Editing a nanobody against a Bacillaceae beta-lactamase

The target is a beta-lactamase from Bacillaceae, a member of the enzyme family that breaks down penicillin-like antibiotics. The site combines a loop, a short strand and neighbouring helices, with both nonpolar and charged side chains.

Target sequence: MKIEELRDRLSNELAGCKGRASLFLEIEGSIIESNSNVVYQSASLIKLLILFEALRLIEAGKLQKDKIVTIKESDKIGDTGVLQAMKVKQLTVEDLLSLMIIVSDNSATNLLIDLIGINSINSAITMIGMKNSILQRKMLDFDAIQSGHDNFTSAADIALCLKEAVAGGSLNKHSKNTFFSFLLQQQFKEKLPFYLDDTLLKIGNKTGELPGVEHDCGIISYGKKQAFIVVLIDGLSEPESGKTAIRQIGKHVNRFITGISTETDHI

Starting nanobody (VHH) sequence: DVQLQASGGGSVQAGGSLRLSCVASQNISGFFPMGWYRQVPGSQRERVALILLEYAIYAGSVEGRFTISRDNAKNSIYLQMNNLKPEDSAVYYCRAVLEDNYWGQGTQVTVSS

Residues are numbered sequentially along each chain, not by an antibody scheme. All structures and outcomes here are computed predictions, untested by experiment. Each candidate edits the incumbent, the best design so far, and is compared with it. Edits always name binder residues.

In the starting CDR3, E99 grazes target Q90 and D100 hydrogen-bonds to it. After E99D/D100E, is predicted binding up, down or flat?

Result: Down. No reliable pose emerges, and the start remains the incumbent. Both charges are preserved, so side-chain reach may matter, but neither edit can be blamed alone.

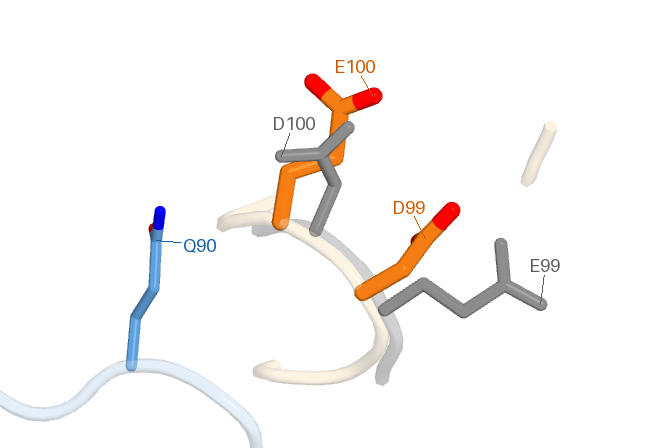
E99D/D100E near target Q90, with old side chains gray, new ones orange and target residues blue. Each close-up shows one of several predicted models, with close polar atoms joined by dashes; the text goes by what most predictions agree on, which may be fewer bonds.

Binder F32, in CDR1, rests against target K87, while binder E99 brushes Q90. Should we worry that F32L/E99D might wreck binding?

Result: Yes, binding is predicted to worsen greatly. The model cannot place the binder with confidence. Leucine may be a poor substitute for the broad aromatic ring, though E99D could also contribute.

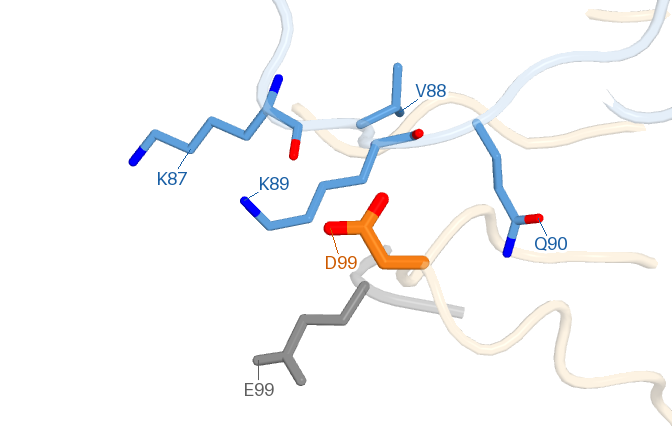
E99D laid onto the earlier design's pose, beside target K87, V88, K89 and Q90.

In CDR2, L53 packs against target V82, and in CDR3, R95 forms a salt bridge with target D95. Would you keep L53F/R95G or drop it?

Result: Drop it; predicted binding suffers badly, and no dependable pose is found. Glycine cannot form the salt bridge, and phenylalanine may fit poorly beside V82. Either could explain the loss.

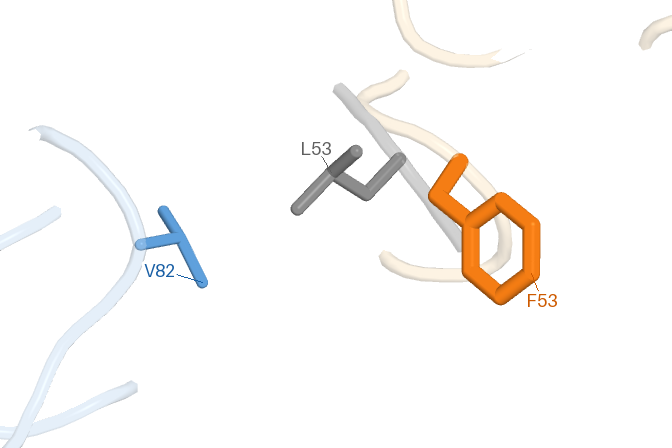
L53F laid onto the earlier design's pose, next to target V82.

G30, in CDR1, has no lasting contact with the target, while binder D100 hydrogen-bonds to Q90. Is G30S/D100E affinity-enhancing, affinity-reducing or neutral?

Result: Affinity-enhancing, by prediction, and it becomes the incumbent. S30 likewise makes no lasting contact, and E100 only skims Q90, so the contacts do not explain the gain.

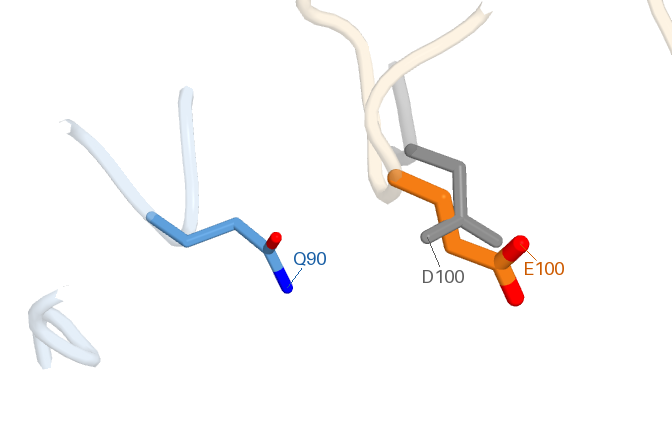
D100E beside target Q90.

In this incumbent, A56 in CDR2 lightly touches target Q185, and binder E99 grazes K89 and Q90. Does A56T/E99D send predicted binding up, down or nowhere?

Result: Far down, with the pose left uncertain, so neither edit is kept. Branched threonine might disturb CDR2, or the shorter acid might not suit the present arrangement of loops. Such slight contacts cannot settle it.

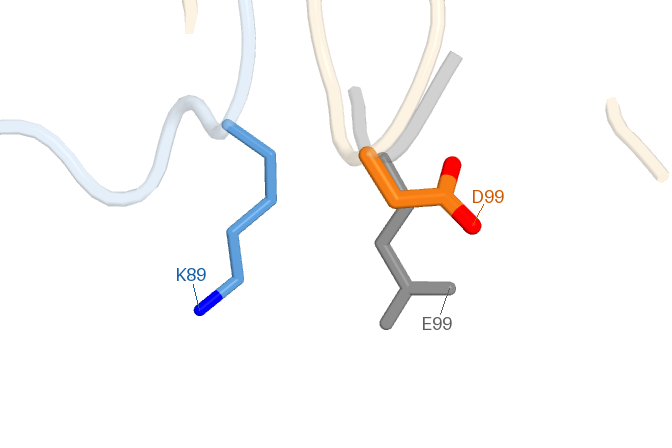
E99D next to target K89.

F31, in CDR1, lies against target A85, and I57, in CDR2, packs on the helix residues S98 and I102. Is there reason to fear F31A/I57F?

Result: Yes, a large loss of binding is predicted, with no trustworthy pose. Alanine removes nonpolar surface at one contact, while phenylalanine may be the wrong shape for the other.

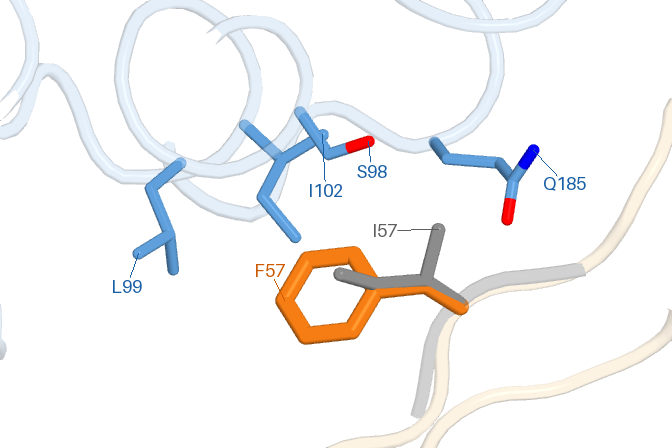
I57F laid onto the earlier design's pose, among target S98, L99, I102 and Q185.

Y58, in CDR2, makes a backbone hydrogen bond with target Q185, and V97, in CDR3, just reaches V88 and Q90. Keep Y58E/V97I or drop it?

Result: Drop it; modelled binding falls sharply and the binder finds no convincing placement. A backbone bond does not itself require tyrosine, but the ring may support the local structure. Isoleucine may also crowd CDR3.

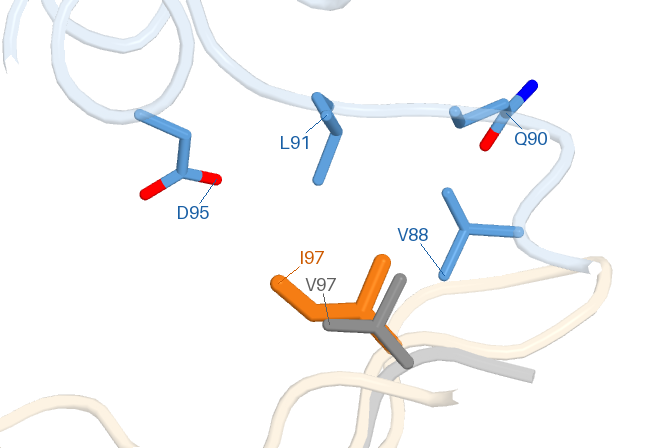
V97I with target V88, Q90, L91 and D95.

Binder L53 sits against target V82, and N101, in CDR3, hydrogen-bonds to Q90. How would you classify L53M/N101Y: enhancing, reducing or neutral?

Result: Strongly affinity-reducing in the prediction, and no pose can be trusted. Tyrosine may be unable to reproduce the small amide's bond, and flexible methionine may pack less snugly than leucine.

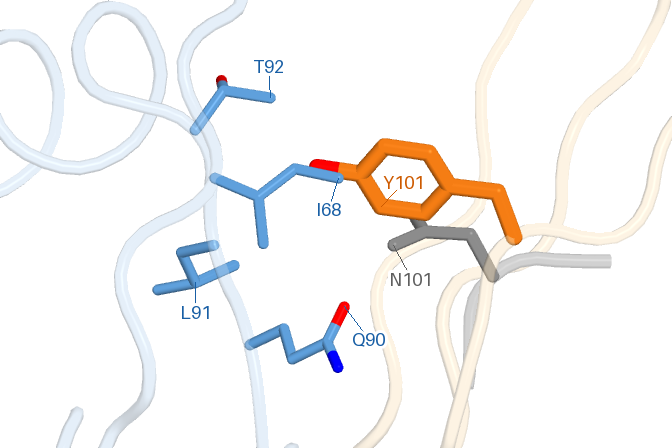
N101Y near target I68, Q90, L91 and T92.

P33, in CDR1, packs against target M86 and V88, while binder E99 brushes K89 and Q90. After P33L/E99D, is predicted binding up, down or flat?

Result: Far up, and both edits join the incumbent. L33 only grazes target L91 and D95, but its neighbour F32 leaves K87 and gains packing on V82, L83 and M86. Binder D99 packs on K89 and forms backbone-to-backbone hydrogen bonds with K89 and Q90. Meanwhile, binder L52 loses M86 and Y55 loses V82.

Removing proline plausibly lets CDR1 settle F32 into the nonpolar patch. E99D accompanied losses in earlier candidates, so its effect may depend on its partners; neither edit is tested alone.

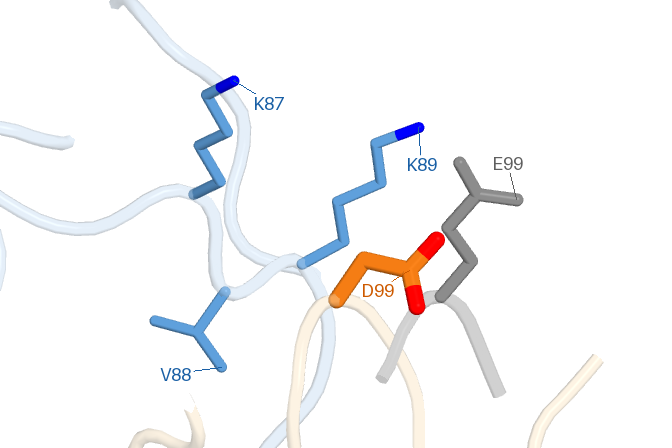
E99D beside target K87, V88 and K89.

In CDR2, L52 packs on target L99. Binder D99 lies against K89 and pairs its backbone with those of K89 and Q90. Should L52M/D99L worry us?

Result: No, it is predicted to enhance binding, and it becomes the incumbent. M52 keeps target L99 and adds D95. Binder L99 retains the backbone bonds and packs on both K87 and K89, while E100 now packs on Q90. Position 99 thus appears not to need an acid: leucine can lie along the hydrocarbon stems of the lysines. The gain cannot be divided between the edits.

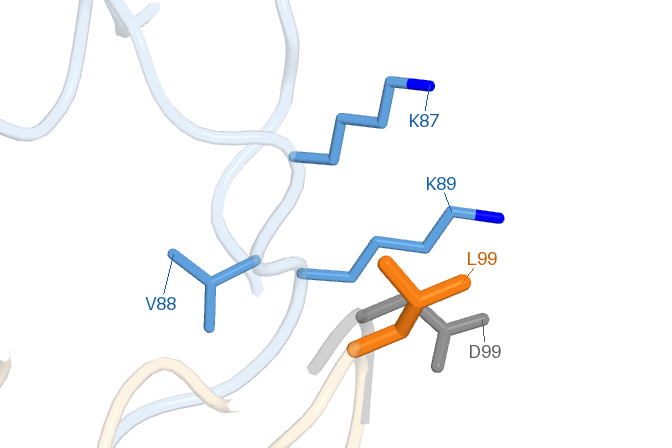
D99L against target K87, V88 and K89.

Binder F32 now nestles among target V82, L83, M86, V88, L91 and L99. Y55, in CDR2, packs on V103 and Q187. Would you keep or drop F32G/Y55F?

Result: Drop it; predicted binding suffers greatly. F55 preserves the tyrosine's contacts, whereas G32 merely brushes V88. Binder V97 gains packing on V88, but M52 loses target D95 and framework Q44 loses its hydrogen bond to D66. Emptying the nonpolar patch is the likeliest cause, though the missing tyrosine hydroxyl may contribute.

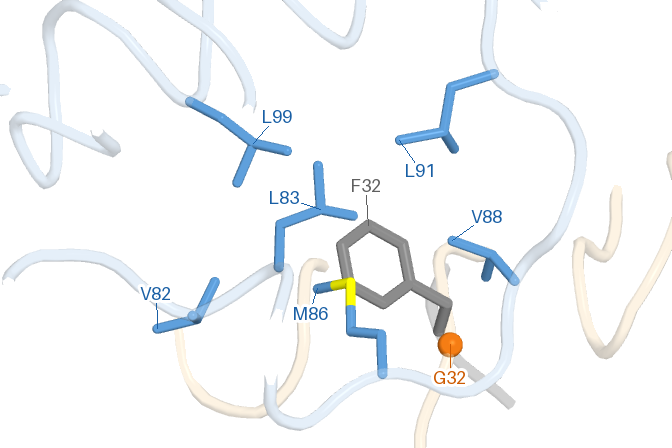
F32G with target V82, L83, M86, V88, L91 and L99.

Binder L53 packs against target V82 and M86, and N101 hydrogen-bonds to the backbone of Q90. Does L53N/N101D enhance affinity, reduce it or leave it alone?

Result: It greatly reduces predicted affinity and yields no credible pose. Asparagine puts a polar group against nonpolar residues, and aspartate lacks the amide's hydrogen-bond donor. The earlier candidates also hint that leucine's shape and asparagine's amide matter, but each involves a second edit.

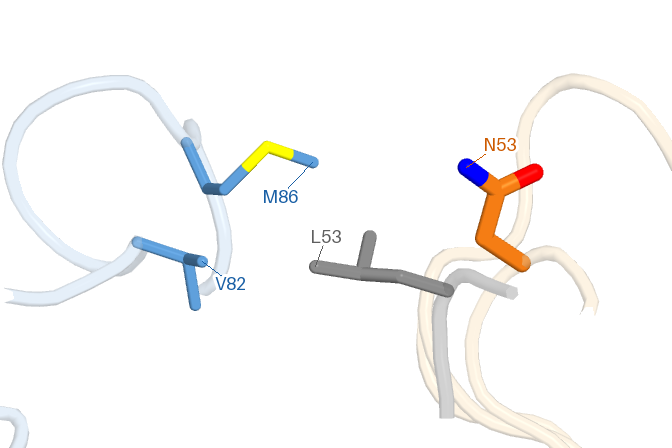
L53N laid onto the earlier design's pose, beside target V82 and M86.

Binder L33 lightly touches target L91 and D95, and A56 grazes Q185. With L33S/A56F, is predicted binding up, down or flat?

Result: Down, so the incumbent stays. S33 has no lasting target contact, and F56 still only grazes Q185. Binder F32 loses target V82 and L99, and Q44 moves its hydrogen bond from D66 to Q64. Leucine at 33 may therefore help position F32, which would mean that simply lacking proline is not enough. An effect of A56F cannot be excluded.

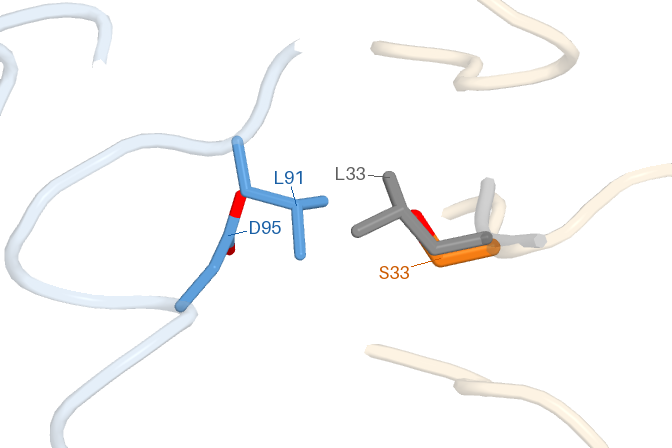
L33S near target L91 and D95.

Binder I57 packs on target I102, while V97 skims V88, Q90 and L91. Might I57V/V97L wreck binding?

Result: Yes, predicted binding worsens greatly, and the pose becomes unreliable. Larger and smaller replacements at 57 have both accompanied losses, suggesting a close fit for isoleucine. Both enlargements of V97 have too, so room there may be limited. The paired edits leave these explanations open.

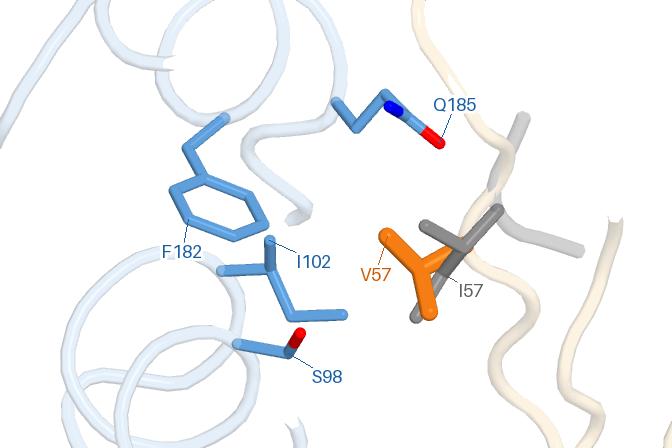
I57V among target S98, I102, F182 and Q185.

The best design overall is the L52M/D99L candidate, which carries G30S/P33L/L52M/E99L/D100E relative to the start. It is predicted to bind far better than the start, with a confidently modelled interface.

Final sequence: DVQLQASGGGSVQAGGSLRLSCVASQNISSFFLMGWYRQVPGSQRERVALIMLEYAIYAGSVEGRFTISRDNAKNSIYLQMNNLKPEDSAVYYCRAVLLENYWGQGTQVTVSS

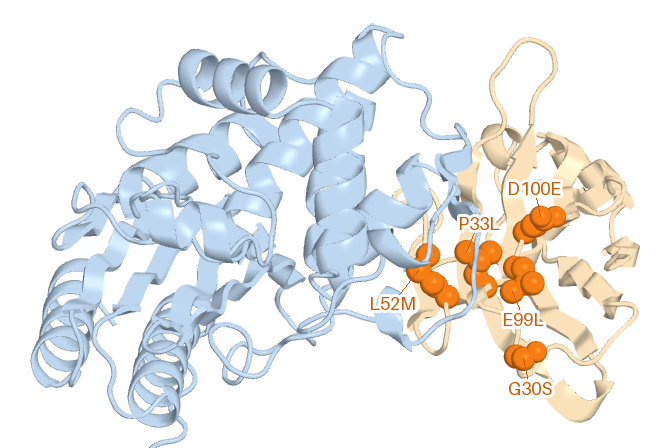
The final complex, with the target pale blue, the binder pale orange and side chains that differ from the start as orange spheres.

The predictions favor an aromatic ring at binder position 32, filling the patch formed by target V82, L83, M86, V88, L91 and L99, with leucine next door at 33. Nonpolar CDR2 side chains extend the interface: M52 on target D95 and L99, L53 on V82 and M86, Y55 on V103 and Q187, and I57 on I102. In CDR3, they favor backbone pairing with target K89 and Q90, leucine at 99 along the lysines, and E100 against Q90.

The favored polar contacts are binder R95 with target D95, N101 with the Q90 backbone, framework R47 with S98, Q44 with D66, and Y58 through backbone bonds with S181 and Q185. Although every edit is tested in a pair, the predictions argue against shrinking F32, putting serine at 33, reshaping L53 or I57, enlarging V97, or giving up the charge of R95 or the amide of N101.